Side-chain edits to a minibinder against phosphoserine phosphatase

The target is phosphoserine phosphatase: MSSSPYTLVLQAPLLSASPLAAVAELSGTTDIERVSDSVARLHGVDPARRADIVAYCEQHGLDAAFVPSGRRFADFGLVVSDMDSTLITIECIDEIADMVGVKHLVAEVTERSMRGELDFTASLKERVALLAGLEESALETVYRERVRLTPGADTLLAACKANGVRFMLVSGGFTFFTERLKAELGLDYAFANVLEVADGKLTGRVKGDIVDANAKARLLMEVRQELGLAPDQVIAMGDGANDLKMLAEAGLGVAYKAKPVVRAQADVALNHVGLEGVVNLFA

The starting binder is: QLFRDSPAYRERKRAFANIAEDLDEAIGSGLNREQVRRFAEALREFRDDEILWYFLLEYLSEYIERYDGENRELVRELREALEAALEQ

This is the structural model for those sequences.
Amino acid sequence: MSSSPYTLVLQAPLLSASPLAAVAELSGTTDIERVSDSVARLHGVDPARRADIVAYCEQHGLDAAFVPSGRRFADFGLVVSDMDSTLITIECIDEIADMVGVKHLVAEVTERSMRGELDFTASLKERVALLAGLEESALETVYRERVRLTPGADTLLAACKANGVRFMLVSGGFTFFTERLKAELGLDYAFANVLEVADGKLTGRVKGDIVDANAKARLLMEVRQELGLAPDQVIAMGDGANDLKMLAEAGLGVAYKAKPVVRAQADVALNHVGLEGVVNLFA
Amino acid sequence: QLFRDSPAYRERKRAFANIAEDLDEAIGSGLNREQVRRFAEALREFRDDEILWYFLLEYLSEYIERYDGENRELVRELREALEAALEQ
Repeated sequence: MSSSPYTLVLQAPLLSASPLAAVAELSGTTDIERVSDSVARLHGVDPARRADIVAYCEQHGLDAAFVPSGRRFADFGLVVSDMDSTLITIECIDEIADMVGVKHLVAEVTERSMRGELDFTASLKERVALLAGLEESALETVYRERVRLTPGADTLLAACKANGVRFMLVSGGFTFFTERLKAELGLDYAFANVLEVADGKLTGRVKGDIVDANAKARLLMEVRQELGLAPDQVIAMGDGANDLKMLAEAGLGVAYKAKPVVRAQADVALNHVGLEGVVNLFA
Repeated sequence: QLFRDSPAYRERKRAFANIAEDLDEAIGSGLNREQVRRFAEALREFRDDEILWYFLLEYLSEYIERYDGENRELVRELREALEAALEQ
């Protein structure tokens, strides 16, 4: 009988022989390719076994992805990424709040939102309002001192450049950070909210249109169409519920260390490896 | 493919994304019982996706464990409705 057109890509910081053997047994395949100490590919895996394999991997610290066999990273034309807790390790607004001693107040607004007392836009506006009067130069300090790339981001960006894959950053965060990241990393596109500044200080307001979940999805579609790409040539990555619509518009949606609701919908979840795990999905 | 390029597959992902985003926003704005019934009905079509359903229930459970008050009770009612949908 013909073999399955799927490859199971298994990843972990250290992929030991015992977990690999256990997943191989669950998969029913004997066609196992160990790529490195952290990556294996199990070829010809029946997707009907997916639920059992995912359950095992959830319990044992493994990232499992079912990928069409023979798919290459160079087959994509665009990678779209959220910023906070996806391309970078932090939430910028939390780090700003921490630097100026209002992190507790920002956390209180977040708690009210989670208790059903504020929607996303209202929550964003309230959190930004707490930053009124802050010197714009403090944002530069946060960028310099606290913004760090997510592990494996450099590998992913290098793979994009090597393969002619464009990179787009889209964020509910702020252009102060996304523009600096775009320049420093050589990104092709960056979109985010604009913090209003007057007399060198934050006014506590967001200027212009809000980049919300609908905007992220729309911007992805607009850039894809501008580049002449089909949806199956786009990878999108994120961690939060406001990324779900964007992930759905991409041919490959990646939940990166994401909330369970994002993992429910995404085509791939990466919980235990860095962003190099996106490149490792492909031959 | 579980993420292969198919209009039907992409439309199913969009349908879930729209419902789940609306649910997350509704939780943030305050749920009511009519919304609980509507979300439970809208989500039923996804109950055959075992992995999706597992993570959907986990999402609701994390909220219930962390928060208190009337909104938590409505999220619990939604979770119970989704659990009941598996039993048909």

All structures and outcomes described here are predictions from a model, not experimental measurements.

The first variant carries Arg10→Lys in the binder's first helix, where the arginine only grazes target Pro231. After this edit, the binder is predicted to bind more loosely than the parent sequence, the best design so far, and the edit is dropped. Lysine brushes target Pro231, Ala248, Glu249 and Ala250, and binder Glu21 loses touch with target Ala213. Since the positive charge is conserved, the cause is not evident from these contacts.

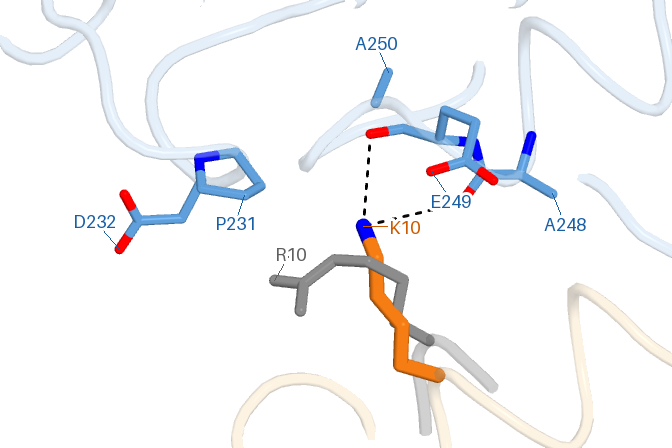
Arg10→Lys near target Pro231, Ala248, Glu249 and Ala250, with the old side chain gray, the new one orange and target residues blue. Throughout, dashed lines are the polar contacts of just the one model drawn; the discussion ignores those that don't recur across predictions.

Arg14→Glu, one helical turn along, replaces a binder residue that rests against target Glu249 and forms a salt bridge with it. The edit is expected to lower affinity sharply and is discarded. No reliable pose emerges, plausibly because an attraction between opposite charges becomes a repulsion between carboxylates.

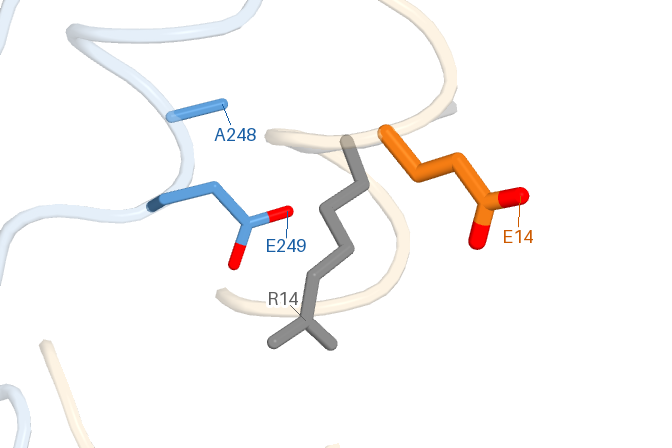
Arg14→Glu beside target Ala248 and Glu249, with the variant laid onto the parent's pose.

The next variant combines Arg4→Ile and Asp49→Glu, both in binder loops. Arg4 skims target Tyr6, while Asp49 has no consistent partner on the target. With these edits, the binder is predicted to grip much worse, and neither is kept. The model cannot place it with confidence, a result that the sparse original contacts do not explain.

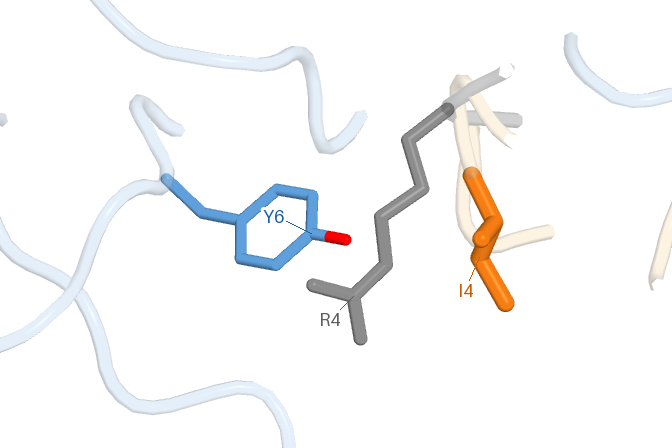
Arg4→Ile near target Tyr6.

Ala20→Asn alters a first-helix residue lying lightly against target Leu244 and Val261, and the accompanying Glu58→Asp shortens a third-helix residue that leans on target Pro260. After these edits, the binder is expected to bind far more loosely, so the parent sequence stands. Again the pose is uncertain. A larger, polar asparagine may suit its hydrophobic neighbors poorly, or aspartate may fall short of the proline; the pair cannot separate these possibilities.

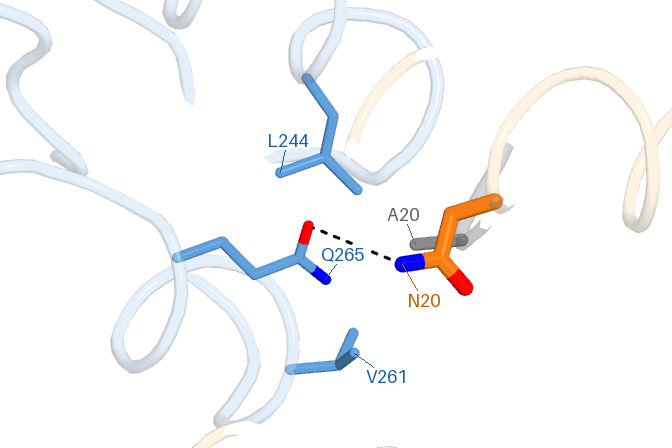
Ala20→Asn among target Leu244, Val261 and Gln265.

Gln1→Val and Leu52→Tyr are tested together. The binder's terminal glutamine just reaches target Pro68, and Leu52, in the third helix, sits against target Ala264. The pair is expected to lower affinity substantially and is not retained. Valine lies loosely by target Arg50, Ala266 and Asp267, tyrosine still meets Ala264, and binder Ala17 trades target Lys245 for Gln265. Binder Glu58 even gains a salt bridge to target Arg263, so the contacts offer no clear account of the decline.

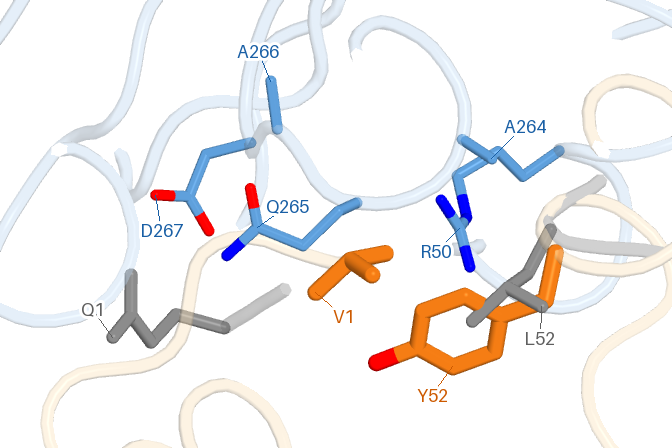
Gln1→Val and Leu52→Tyr with target Arg50, Ala264 and Asp267, the old binder laid onto the new pose.

Arg14→Tyr puts a neutral aromatic ring in place of the binder's salt-bridge partner for target Glu249. With this edit, the modelled binder grips much worse, and arginine stays. Tyrosine contacts target Lys245 and Glu249, but the pose shifts, binder Leu52 leaves target Ala264, and binder Tyr63 loses its hydrogen bond to the target Met114 backbone. Together with the glutamate result, this suggests that Arg14's positive charge helps hold the binder in position.

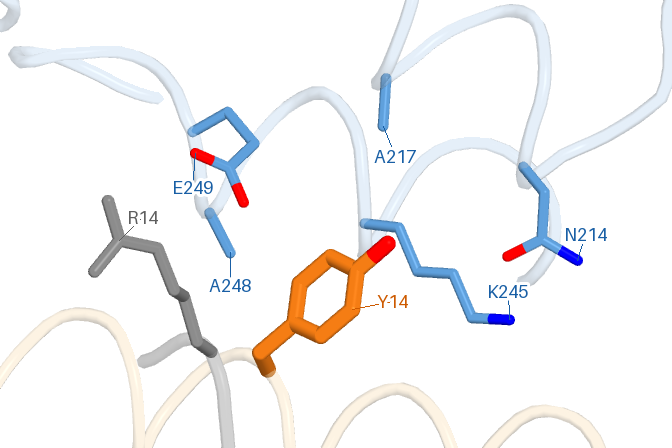
Arg14→Tyr beside target Lys245, Ala248 and Glu249.

Gly28→Gln adds a side chain at the end of the binder's first helix, where glycine makes glancing contact with target Ser113 and the loop from Gly116 to Asp119. After this edit, the binder is predicted to bind as before, and the parent sequence is unchanged. Glutamine hydrogen-bonds to target Ser113. The site appears to have room, but a bond to serine may do little more than replace bonds to water.

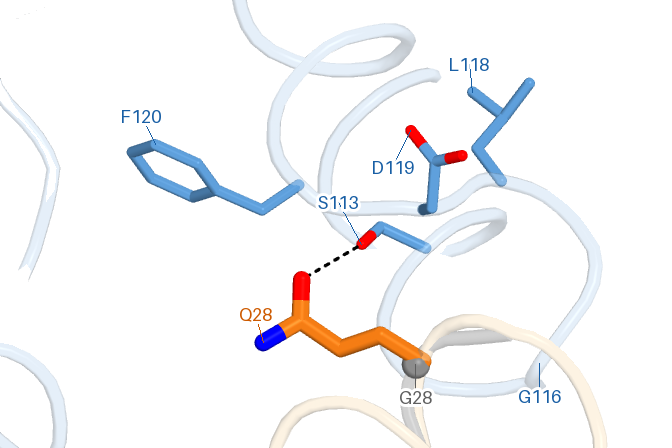
Gly28→Gln near target Ser113, Gly116, Leu118 and Asp119.

Phe3→Ile changes a residue of the binder's N-terminal loop that nestles against target Val67, Pro68 and Leu252. The edit is expected to leave affinity intact and is not adopted. Isoleucine keeps Pro68 and Leu252, adds target Asp267, and hydrogen-bonds through its backbone to target Tyr6. This patch seems to accept either aromatic or aliphatic bulk.

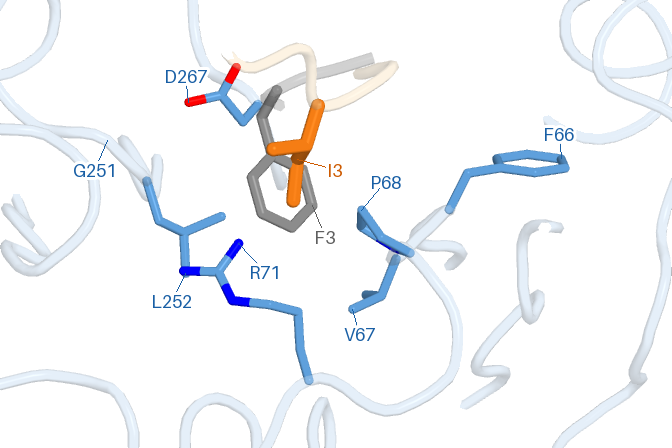
Phe3→Ile among target Val67, Pro68, Leu252 and Asp267.

Leu2→Phe is paired with Asp24→Glu. Binder Leu2 lies against target Arg50 and Phe66, and Asp24, in the first helix, against target Ala241. With both edits, the predicted grip is about the same, and the parent sequence remains. Phenylalanine extends to target Tyr6 and Pro47, while the longer acid exchanges Ala241 for a salt bridge with target Lys259. Lost contacts, from binder Glu21 to target Ala213 and binder Tyr63 to target Met114, may offset these gains.

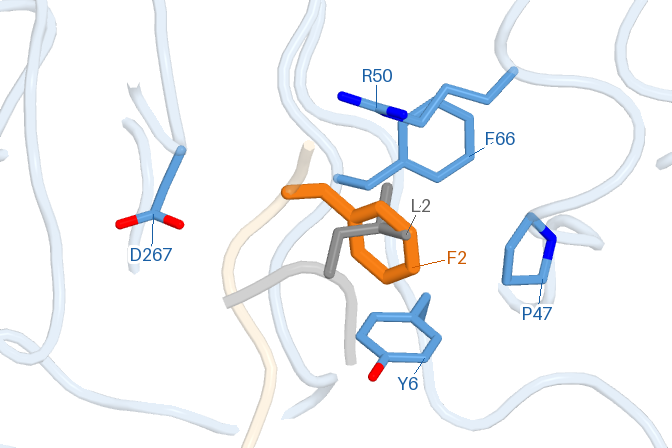
Leu2→Phe with target Tyr6, Pro47, Arg50 and Phe66.

Leu2→Val shortens the same binder leucine, while Tyr9→Phe removes the hydroxyl from a first-helix residue that hydrogen-bonds to target Asp267. After these edits, the modelled binder binds much more loosely, and both are abandoned. Valine loses target Arg50 but touches Tyr6, Pro47 and Phe66 and forms a backbone hydrogen bond with Asp267, which Phe9 merely brushes. Depriving that carboxylate of its hydroxyl partner is a plausible cause, although the valine may contribute.

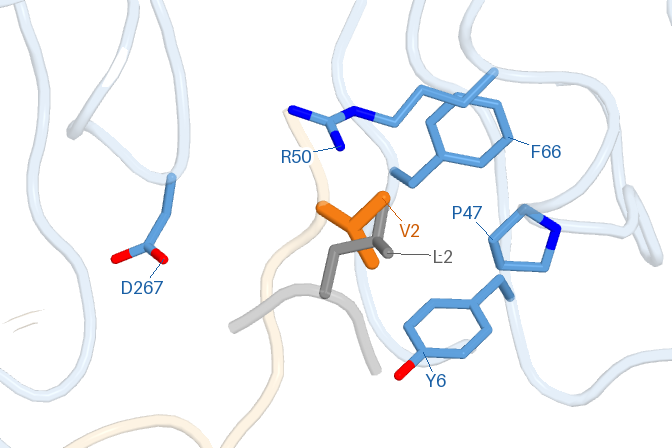
Leu2→Val with target Tyr6, Pro47, Arg50, Phe66 and Asp267.

Arg10→Met returns to the binder arginine at the fringe of target Pro231. The edit is expected to raise affinity, and this variant becomes the parent sequence. Methionine settles against target Glu249, and the backbones of binder Lys13 and Ala17 gain hydrogen bonds to target Gln265, although binder Phe55 loses target Pro260 and binder Tyr63 loses its bond to target Met114. Given the lysine result, this position seems better served by a flexible nonpolar chain than by a charge, perhaps because it can lie along the glutamate's carbon atoms at less cost in shed water.

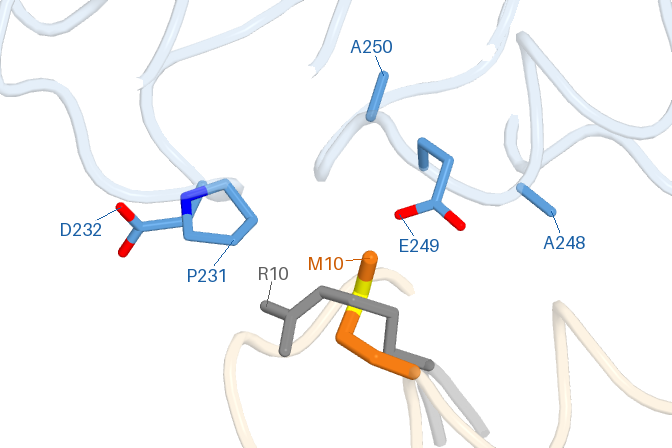
Arg10→Met near target Pro231, Ala248, Glu249 and Ala250.

Gln1→Met replaces the binder's first residue, which in the new parent sequence rests on target Asp267. With this edit, the binder is predicted to grip far worse, so glutamine stays. No dependable pose is found. A polar amide may suit the aspartate's surroundings better than a hydrophobic side chain, which would also fit the earlier variant containing Val1.

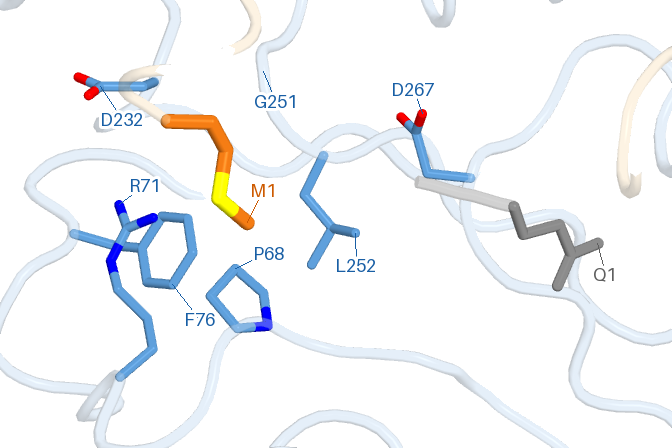
Gln1→Met near target Pro68, Leu252 and Asp267, with the variant laid onto the parent's pose.

Tyr54→Arg and Phe55→Tyr alter neighbors in the binder's third helix. Tyr54 contacts target Ala55 and Glu58, and Phe55 contacts target Val54, Glu58, Arg263 and Ala264. After these edits, the binder is predicted to bind more tightly, and both join Met10 in the parent sequence. Arg54 forms a salt bridge with target Glu58, while Tyr55 hydrogen-bonds to the same carboxylate and lies against target Pro260, Arg263 and Ala264. The binder's own Glu58 also no longer sits close to that target acid. Better charge and hydrogen-bond matching probably underlies the gain, though neither edit can be credited alone.

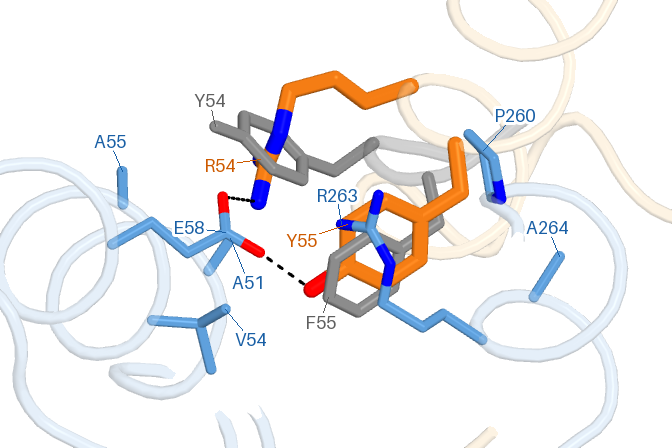
Tyr54→Arg and Phe55→Tyr with target Glu58, Pro260, Arg263 and Ala264.

Gly28→Arg replaces a binder glycine that now shares a backbone hydrogen bond with target Leu118. The edit is expected to leave affinity essentially as it is and is not carried forward. Arginine keeps that bond, adds another to the target Glu117 backbone, and hydrogen-bonds to target Ser113. As with glutamine, the extra polar contacts seem to bring little net benefit.

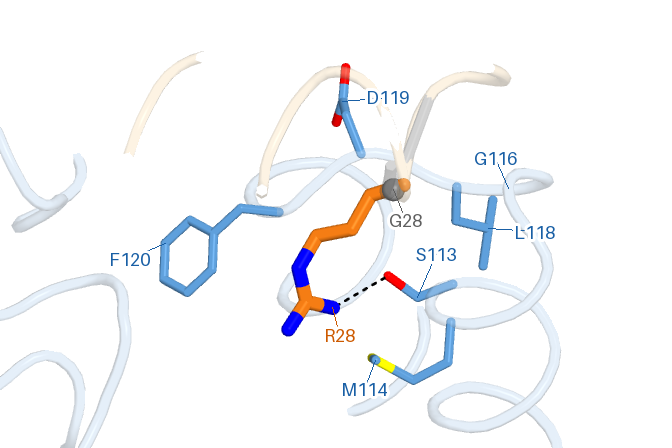
Gly28→Arg near target Ser113, Gly116, Leu118 and Asp119.

Asp5→Asn neutralizes a binder loop residue lying near the like charge of target Asp232. With this edit, the computed grip is about the same, and the parent sequence is retained. Asparagine touches target Asp232 and Gly251, while binder Phe3 loses a backbone hydrogen bond to target Tyr6. Either the repulsion is mild or the lost bond cancels its relief.

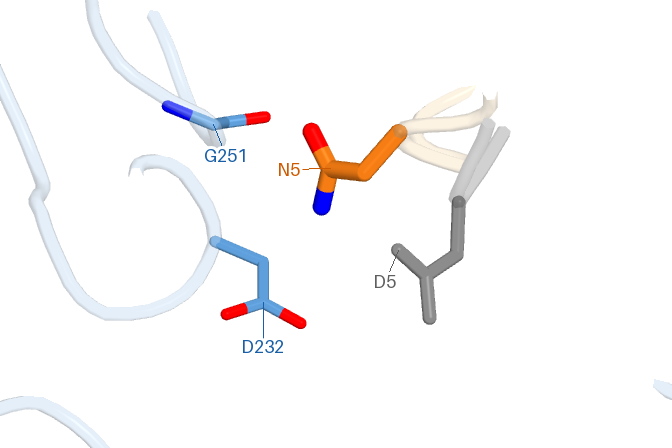
Asp5→Asn beside target Asp232 and Gly251.

Glu58→Arg and Glu62→Ala remove acids from the binder's third helix. Both glutamates lean on target Pro260, and Glu58 also forms a salt bridge with target Arg263. After these edits, the binder is expected to bind far more loosely, and neither is kept. Arg58 pairs with target Glu58 but brings positive charge close to Arg263, Ala62 makes no stable contact, and binder Lys13 and Ala17 lose their bonds to target Gln265. Repulsion and reduced cover over the proline may both contribute.

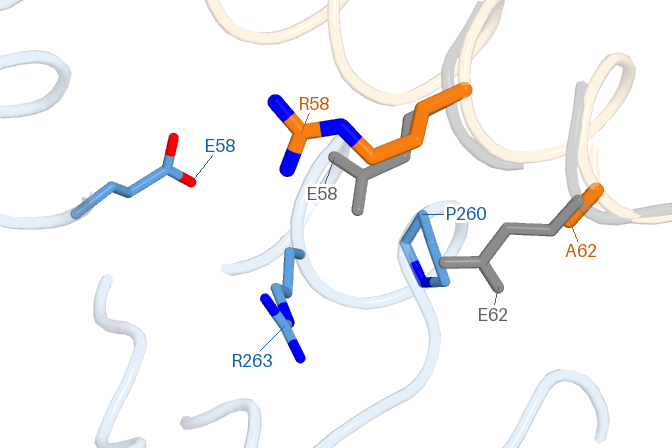
Glu58→Arg and Glu62→Ala with target Glu58, Pro260 and Arg263.

Glu21→Tyr is combined with Ile51→Leu. Binder Glu21 touches target Ala213 and forms a salt bridge with target Lys245, while Ile51, in the third helix, sits against target Arg50, Ala51 and Val54. The pair is expected to preserve affinity and is not adopted. Tyrosine gives up the salt bridge but spans target Ala213, Ala241 and Lys245. Leucine loses target Ala51, whose backbone now hydrogen-bonds to binder Arg54. These exchanges may roughly balance.

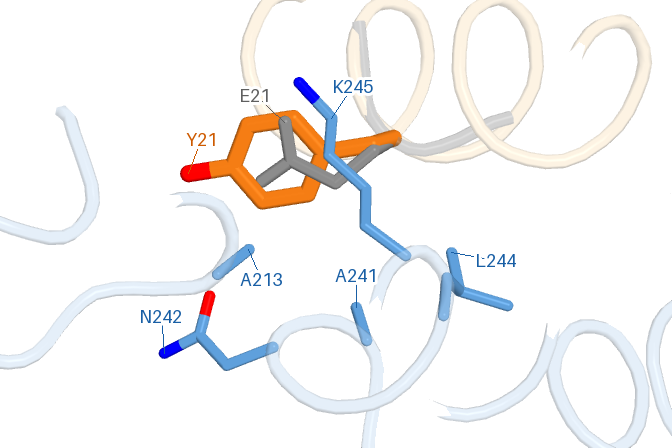
Glu21→Tyr among target Ala213, Ala241, Leu244 and Lys245.

The best design carries Arg10→Met, Tyr54→Arg and Phe55→Tyr, has a confidently modelled interface, and is predicted to bind far better than the starting binder: QLFRDSPAYMERKRAFANIAEDLDEAIGSGLNREQVRRFAEALREFRDDEILWRYLLEYLSEYIERYDGENRELVRELREALEAALEQ

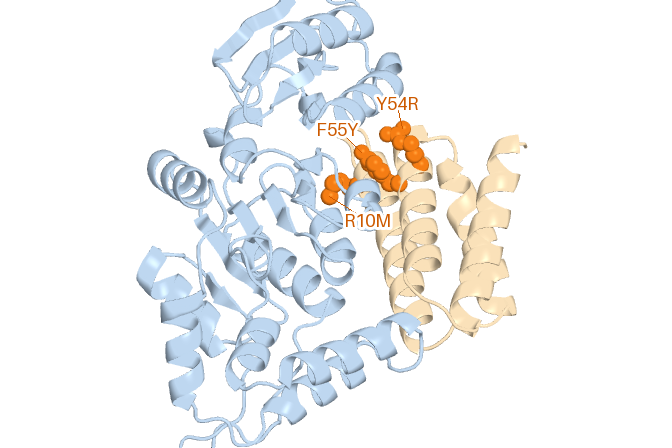
The whole final complex, with the target pale blue, the binder pale orange and side chains that differ from the start as orange spheres.

The predictions favor a binder that matches this target's charged residues while covering the nonpolar surface between them. In the first helix, they favor arginine at position 14 and an uncharged methionine at position 10 against target Glu249, with Tyr9 and Lys13 engaging target Asp267, though Lys13 is never varied. In the third helix, they favor Arg54 and Tyr55 together at target Glu58, and glutamates at binder positions 58 and 62 over target Pro260, the former paired with target Arg263.

At the binder's N-terminus, the preference is for glutamine at position 1, followed by sizeable hydrophobic residues at positions 2 and 3 against target Phe66 and Pro68. Positions 5 and 28 tolerate the polar replacements tried, as 21 and 51 tolerate their joint edit, without predicted gain. The single edits to avoid are loss of the positive charge at 14, lysine at 10 and methionine at 1. Paired edits also caution against removing the Tyr9 hydroxyl or shortening or reversing the acid at binder position 58, and the Arg4 and Asp49 result shows that residues with little target contact are not necessarily safe to change.